The starting design is a nanobody that, as modelled, lays its three CDR loops across the helices and strands of an NTF2 fold domain-containing protein from Mucilaginibacter, while its framework meets a target loop.

Target: MPANEVKAYVTAGLNGQKQYPRKYPVSPIKITDEKSFVKAAEAALFPVYGEKKIKAERPYTVGNADCYWLMTGHLWSDLGGVFYIMINAKTGQVIYLTHGK

Starting nanobody: DVQLVESGGGLVQAGGSLRLSCAASGFTLPILTSYWGRQAPGKGREWVSGISFNSRVIAYASSVKGRFTISRDNAKNTLYLQMNNLKPEDTALYYCVKLVFEFNPDTGEYELTLYWGQGTQVTVSS

This is the structural model for those sequences.
Amino acid sequence: MPANEVKAYVTAGLNGQKQYPRKYPVSPIKITDEKSFVKAAEAALFPVYGEKKIKAERPYTVGNADCYWLMTGHLWSDLGGVFYIMINAKTGQVIYLTHGK
Amino acid sequence: DVQLVESGGGLVQAGGSLRLSCAASGFTLPILTSYWGRQAPGKGREWVSGISFNSRVIAYASSVKGRFTISRDNAKNTLYLQMNNLKPEDTALYYCVKLVFEFNPDTGEYELTLYWGQGTQVTVSS
Repeated sequence: MPANEVKAYVTAGLNGQKQYPRKYPVSPIKITDEKSFVKAAEAALFPVYGEKKIKAERPYTVGNADCYWLMTGHLWSDLGGVFYIMINAKTGQVIYLTHGK
Repeated sequence: DVQLVESGGGLVQAGGSLRLSCAASGFTLPILTSYWGRQAPGKGREWVSGISFNSRVIAYASSVKGRFTISRDNAKNTLYLQMNNLKPEDTALYYCVKLVFEFNPDTGEYELTLYWGQGTQVTVSS
């Protein structure tokens, strides 16, 4: 993903958190690369949406800008939507977590 | 206003080729992911091909794999489907679907929203 597109999504996620603050978890998994980010993202998503549902949205798409990492599932149909998650790797804080319908 | 406009459909003989376009406008954020779907007369909707926002994830339905190629031009905000070796079974209304992350002023949150256009007709004669 081009860096400016990732930054646009980072800005949107941060603005959403400012306008409607939400209590998202802090990842206990240290994020240092794409592989560790995917592990952290799945660990945050599975308890909320179910492991089977999230894995069915593979292959994942990952983006990174600065300390922010984002991931979304693959859109296989116009039914059920996909997940979206963003994590600040510097703090482990989940910034935004949702699933489309 | 968000708009998706498909074009490039038409009547073509079996074995021929068409290139479909889906021009997107009015989005405030980059398109997160996209796909082409189709609906043949009297049948349900069929997912045809999808592409992620980084173009690293590309997938095809088995019925079109090897014949169709999905692509996008981010500068033009346009999605393409190159269809080669067309068969009568490919006759359908083809539509693009786009997933975006949008601000909803009613809830004050960004949400994942699907958009699709009206479609472009592809008719393949034998």

Structures and outcomes here are all computed, with each effect drawn from a prediction of the interface rather than a measurement. Numbering runs sequentially along each chain, not by an antibody scheme. Every substitution is in the binder.

## Round 1

T33Q changes a CDR1 residue touching target Leu75, F53W a CDR2 ring near target Met1 and Thr61, and F101L a CDR3 ring against target Tyr9, Ala12, Tyr84 and Tyr96. What they produce is tighter predicted binding, making this the baseline. Gln33 hydrogen-bonds to target His74 and the Leu75 backbone, Trp53 reaches target Val62 and Gly63, and Leu101 retains Tyr9 and Tyr84. Longer reach at 33 and 53 may help, though no substitution is isolated.

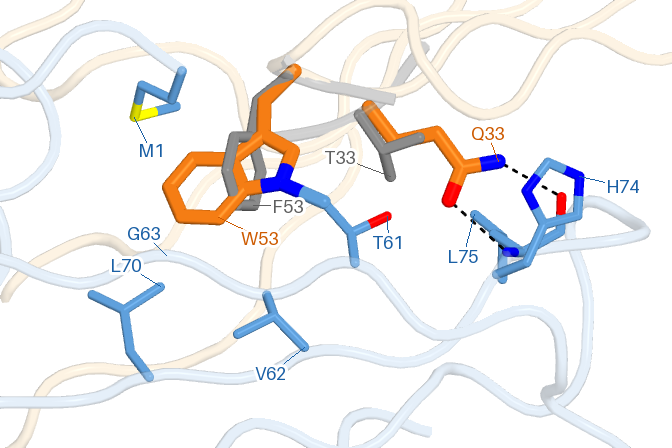
F53W and T33Q near target Met1, Thr61, His74 and Leu75, with old side chains gray, new ones orange and target residues blue. The close-ups each come from a single predicted structure, whose polar contacts are dashed; only those that persist from model to model count as bonds in the text.

## Round 2

L32P replaces a CDR1 leucine resting on target Tyr9, and A59K a CDR2 alanine on target Trp76. The predicted binding verdict: worsened. Lys59 still meets Trp76, but Pro32 only grazes Tyr9, and binder Arg45 loses its salt bridge to target Asp78. Proline may be too short or rigid here.

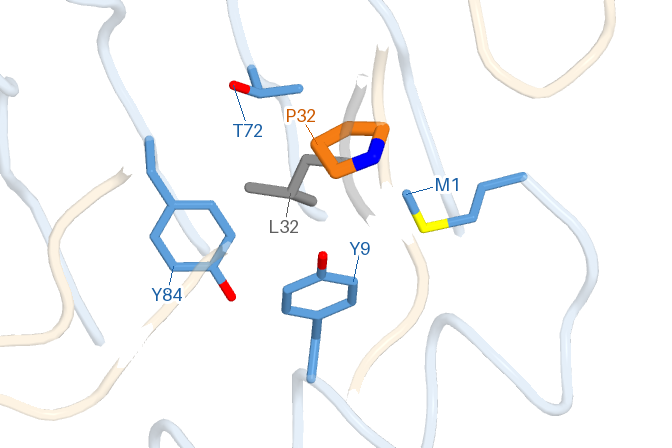
L32P beside target Tyr9 and Thr72.

## Round 3

In CDR3, E109R replaces the salt-bridge partner of target Arg22, and L112T shortens a side chain spread over target Val82, Tyr84 and Thr98 through Gly100. Consider this pair, which improves predicted binding and becomes the baseline. Arg109 hydrogen-bonds to target Tyr24 and the Leu97 backbone, and Thr112 to the Val82 backbone. These bonds may outweigh having like charges close together.

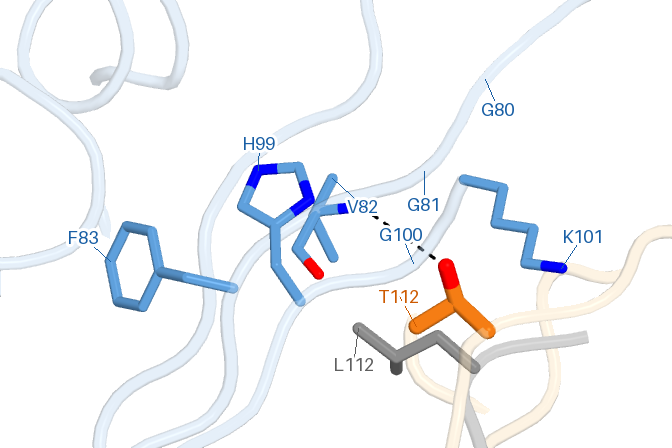
L112T near target Val82, His99 and Gly100.

## Round 4

Q33E adds charge beside target His74, W53F shrinks a ring now bonded to target Thr72, and R109E restores the acid facing target Arg22. Due to these substitutions, the modelled interaction is undermined. The salt bridge returns and Glu33 gains bonds to target Trp76, but Phe53 keeps only target Met1 and Thr61. Lost packing may outweigh the polar gains.

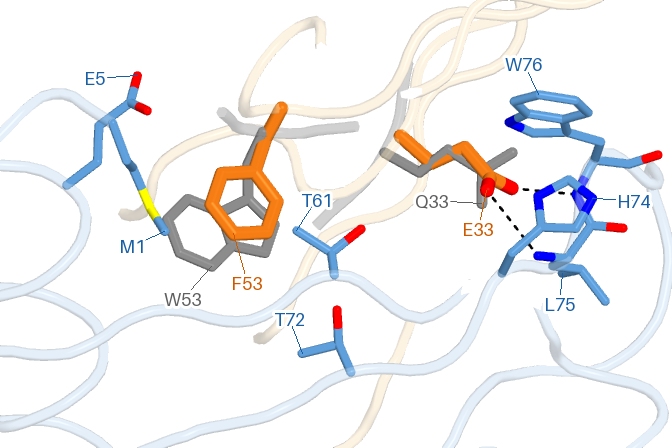
W53F and Q33E near target Met1, Thr61, His74 and Trp76.

## Round 5

L29S alters a CDR1 leucine that by now has no consistent target contact. Compared with the baseline, it is predicted to enhance affinity, and it is carried forward. Ser29 makes no lasting contact either, so the contacts don't explain the gain. An effect on loop shape is possible.

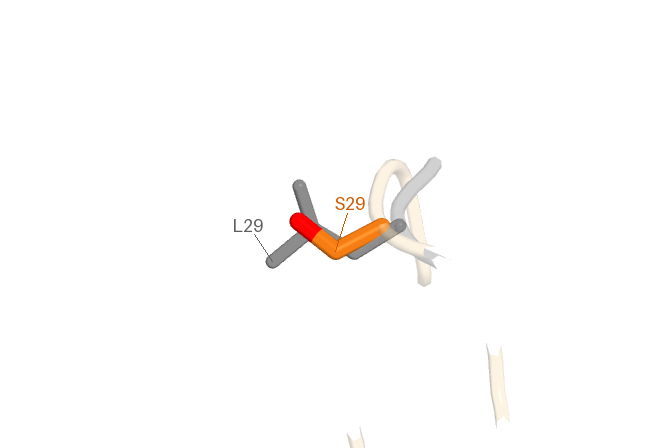
L29S, with no target residue close enough to draw.

## Round 6

P30F replaces a CDR1 proline on target Ala8 and Tyr9. In CDR3, Y110F strips the hydroxyl from a ring against target Asn15, Gly16 and Tyr96, and T113V changes a residue with no regular partner. What results is much weaker predicted binding. Phe30 adds target Ala12 and Phe110 loses Asn15, modest changes that leave so large a drop unexplained.

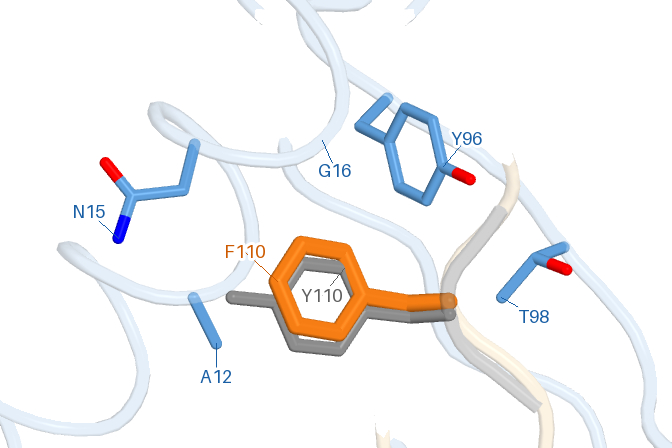
Y110F near target Asn15, Gly16 and Tyr96.

## Round 7

L32D puts an acid where leucine meets target Tyr9 and Thr72. N54R replaces a CDR2 asparagine bonded to the target's Val62 backbone, and G108F a CDR3 glycine skimming target Gln19 and Tyr20. The computed binding verdict: much worse. The binder finds no reliable placement, so blame is uncertain. Burying charge or losing glycine's flexibility could each be costly.

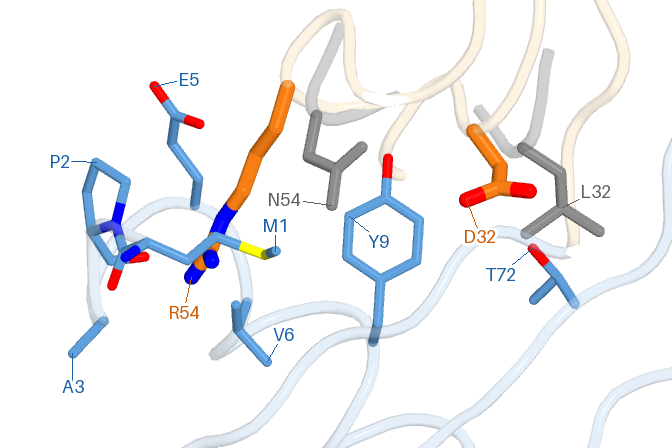
N54R and L32D laid onto the earlier pose, near target Met1, Tyr9 and Thr72.

## Round 8

S52D changes a CDR2 serine hydrogen-bonded to target Thr61, and L114F a CDR3 leucine on target Leu75. Consider these two, which sharply worsen predicted binding. Asp52 keeps the bond and Phe114 adds target Asp78 and Leu79, but binder Tyr35 loses its bond to the target's Ser77 backbone. The larger ring may disturb that loop.

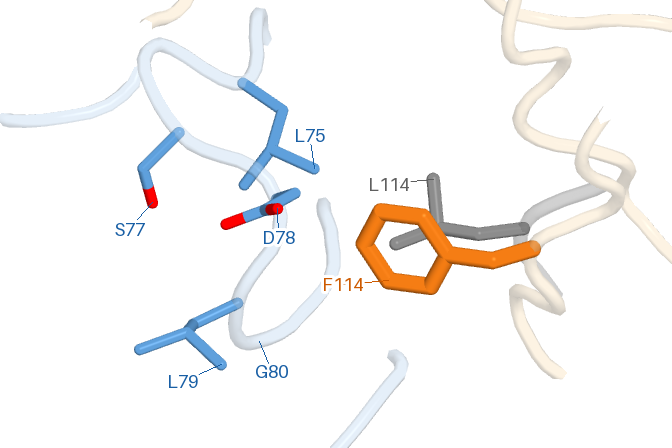
L114F beside target Leu75, Asp78 and Leu79.

## Round 9

Q33E and N54D acidify residues bonded to the target backbone at Leu75 and Val62, while T112L restores leucine beside target Val82 and Gly100. Due to this set, the modelled interaction is badly undermined. Leu112 covers more surface and Glu33 bonds to target His74, but both backbone bonds vanish. Amides can donate hydrogen bonds where carboxylates cannot, which may matter.

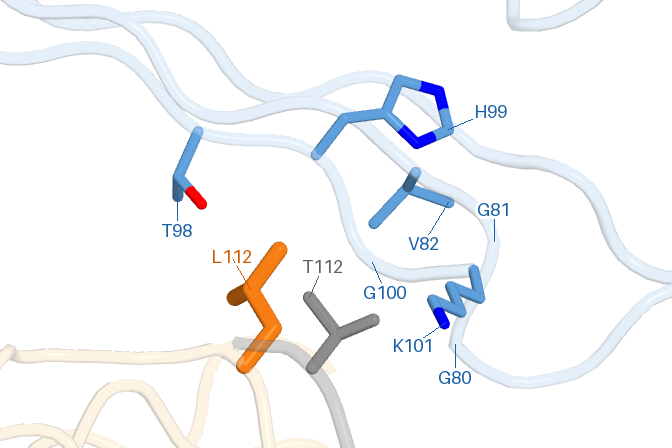
T112L near target Val82, Thr98, His99 and Gly100.

## Round 10

N54W and R109K replace residues bonded to the target backbone at Val62 and Leu97, and Y110H changes the ring against target Asn15, Gly16 and Tyr96. Compared with the baseline, they are predicted to reduce affinity greatly. Both bonds go, and His110 leaves the target helix. Trp54 takes up target Thr61 while binder Trp53 loses it, suggesting that the neighboring rings compete.

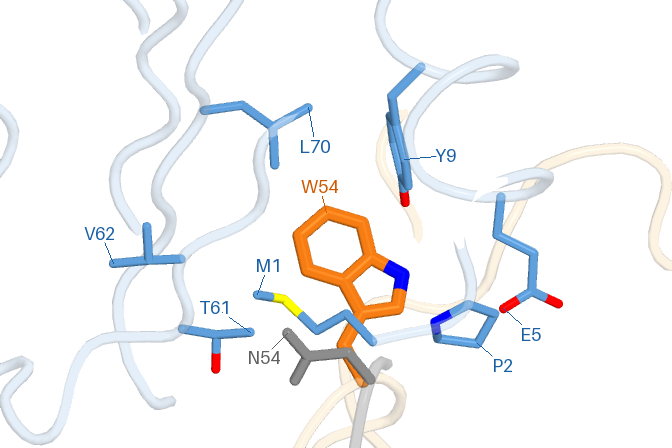
N54W near target Met1, Tyr9, Thr61 and Leu70.

## Round 11

P30F and Y110F return, replacing residues on target Tyr9 and Tyr96 respectively. They join I31T, at a CDR1 residue whose backbone bonds to target Tyr9. What they produce is tighter predicted binding and a new baseline.

The pose shifts. Phe30 covers target Met1, Pro2, Glu5 and Tyr9 and takes over the backbone bond, while Thr31 disengages. Phe110 settles among target Tyr9, Ala12, Gly13, Tyr84 and Tyr96, a largely hydrophobic site. The same phenylalanines fared poorly alongside T113V in round 6, so their value seems to depend on context.

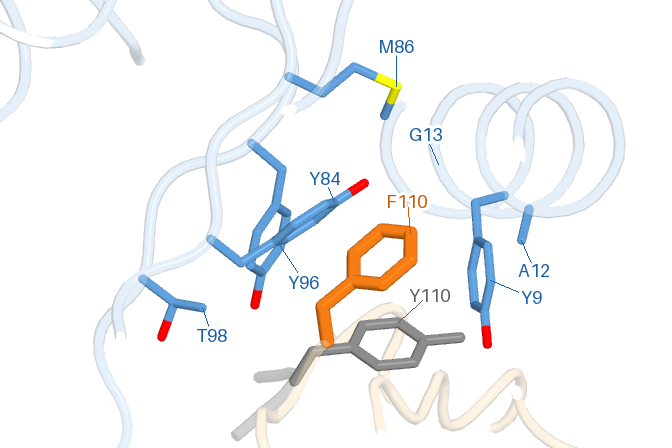
Y110F among target Tyr9, Ala12, Gly13, Tyr84 and Tyr96.

## Round 12

V57T changes a CDR2 valine on target Pro59 and Trp76. In CDR3, F103Y alters a ring on target Ala12, and T112Q a threonine bonded to the target backbone at Val82 and Gly100. The predicted binding verdict: worsened. Thr57 gains hydrogen bonds but leaves Trp76, Tyr103 leaves Ala12, and Gln112 loses the Gly100 bond. The new polar contacts apparently don't compensate.

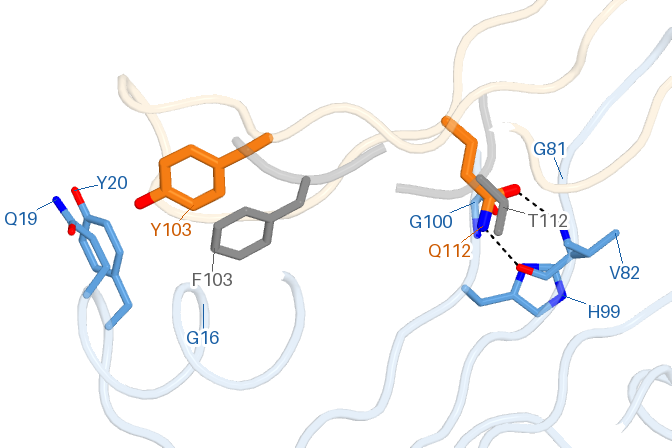
T112Q and F103Y near target Gly16, Gln19, Val82 and Gly100.

## Round 13

F30E puts an acid in place of the ring covering target Met1, Pro2, Glu5 and Tyr9. Consider this lone substitution, which greatly worsens predicted binding. The pose shifts, leaving Glu30 on target Ala8 and Tyr9. The phenyl ring probably anchors the baseline pose, and a carboxylate would be unwelcome beside Glu5.

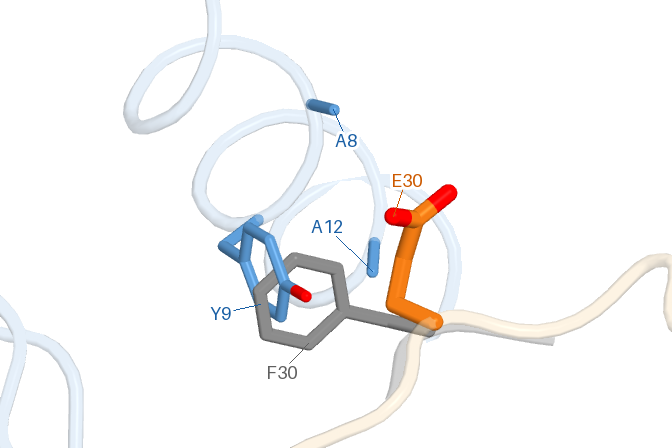
F30E near target Ala8, Tyr9 and Ala12, with the old binder laid onto the new pose.

## Round 14

F110Y restores the hydroxyl near target Tyr9 and Tyr84, T112H enlarges the residue bonded to target Val82 and Gly100, and L114M changes the leucine on target Leu75. Due to these substitutions, the modelled interaction is severely undermined. The pose shifts: Tyr110 moves to target Gly16, His112 loses the Gly100 bond, and Met114 adds target Asp78. The hydroxyl may not fit the site Phe110 occupied.

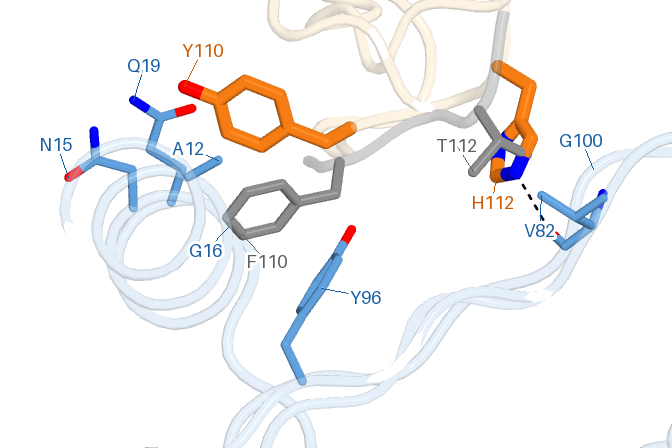
F110Y and T112H near target Gly16, Val82, Tyr96 and Gly100.

## Round 15

W53I replaces the ring now lying on target Met1 and Pro2. Compared with the baseline, it is predicted to reduce affinity sharply. Ile53 holds no lasting contact, and binder Phe30 loses Pro2. Hydrophobicity alone seems insufficient without tryptophan's reach and broad face.

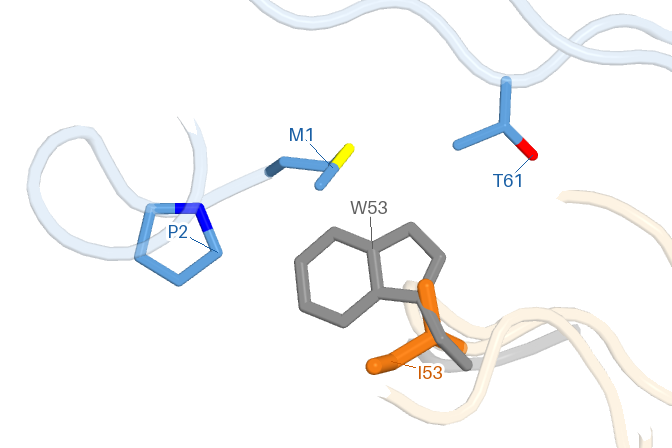
W53I near target Met1, Pro2 and Thr61.

## Round 16

F30Y adds a hydroxyl near target Met1 and Glu5, Y35N shortens a CDR1 residue bonded to target Asp78, and V57P replaces the valine on target Pro59 and Trp76. What they produce is far weaker predicted binding. In a shifted pose, Tyr30 moves toward target Ala8 and Ala12, Asn35 scarcely reaches the target, and Pro57 loses Trp76. Several anchors seem to loosen together.

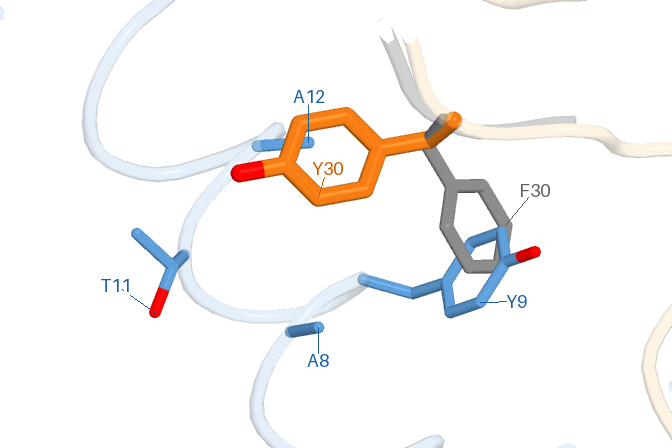
F30Y near target Ala8, Tyr9 and Ala12, with the old binder laid onto the new pose.

## Round 17

L32I changes the branching of a residue on target Thr72, and L101F restores a ring against target Tyr9 and Tyr84. The computed binding verdict: much worse. Both keep their partners, though binder Ser52 loses target His74 and binder Thr112 its bond to target Gly100. These small losses hardly explain the drop.

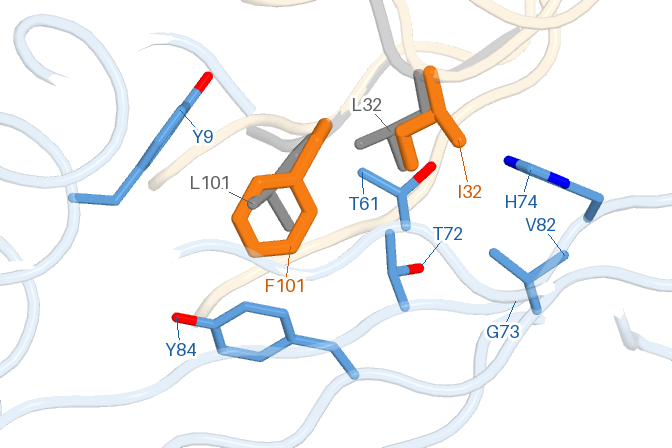
L101F and L32I near target Tyr9, Thr72 and Tyr84.

## What the target wants

The best design is the round 11 baseline, with a confidently modelled interface and far better predicted binding than the start. It carries L29S, P30F, I31T, T33Q, F53W, F101L, E109R, Y110F and L112T.

Final nanobody: DVQLVESGGGLVQAGGSLRLSCAASGFTSFTLQSYWGRQAPGKGREWVSGISWNSRVIAYASSVKGRFTISRDNAKNTLYLQMNNLKPEDTALYYCVKLVLEFNPDTGRFETTLYWGQGTQVTVSS

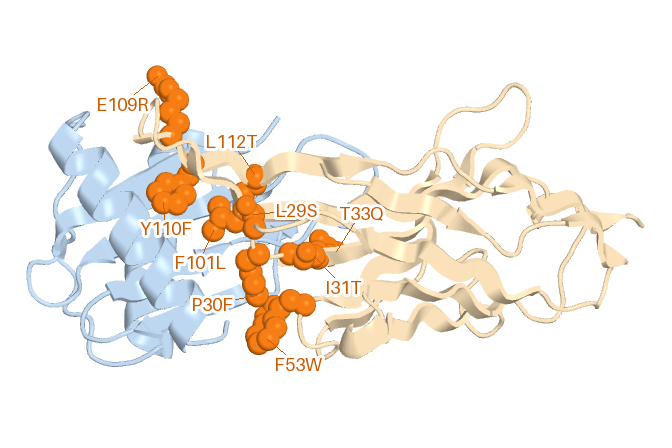
The final complex, with the target pale blue, the binder pale orange and side chains that differ from the start as orange spheres.

The predictions favor large aromatics over the target's N-terminus, with Phe30 and Trp53 each supported by a single substitution. Serine at 29 also helps on its own, for unclear reasons. Around target Tyr9 and Tyr84, they favor Leu101 and Phe110, the latter in the pose that arrives with Phe30 and Thr31.

Elsewhere they lean toward neutral hydrogen bonders: Gln33 at target Leu75, Tyr35 at target Asp78, and compact Thr112 at target Val82 and Gly100. Leu32, Val57 and Leu114 supply aliphatic packing, and Arg109 is tolerated beside target Arg22. These preferences are less certain because they come from combined substitutions.

The clearest things to avoid are an acid at 30 and a smaller side chain at 53. Acids at 32, 33, 52 and 54, and larger residues at 112 and 114, also appear only in designs predicted to bind less well than their baseline.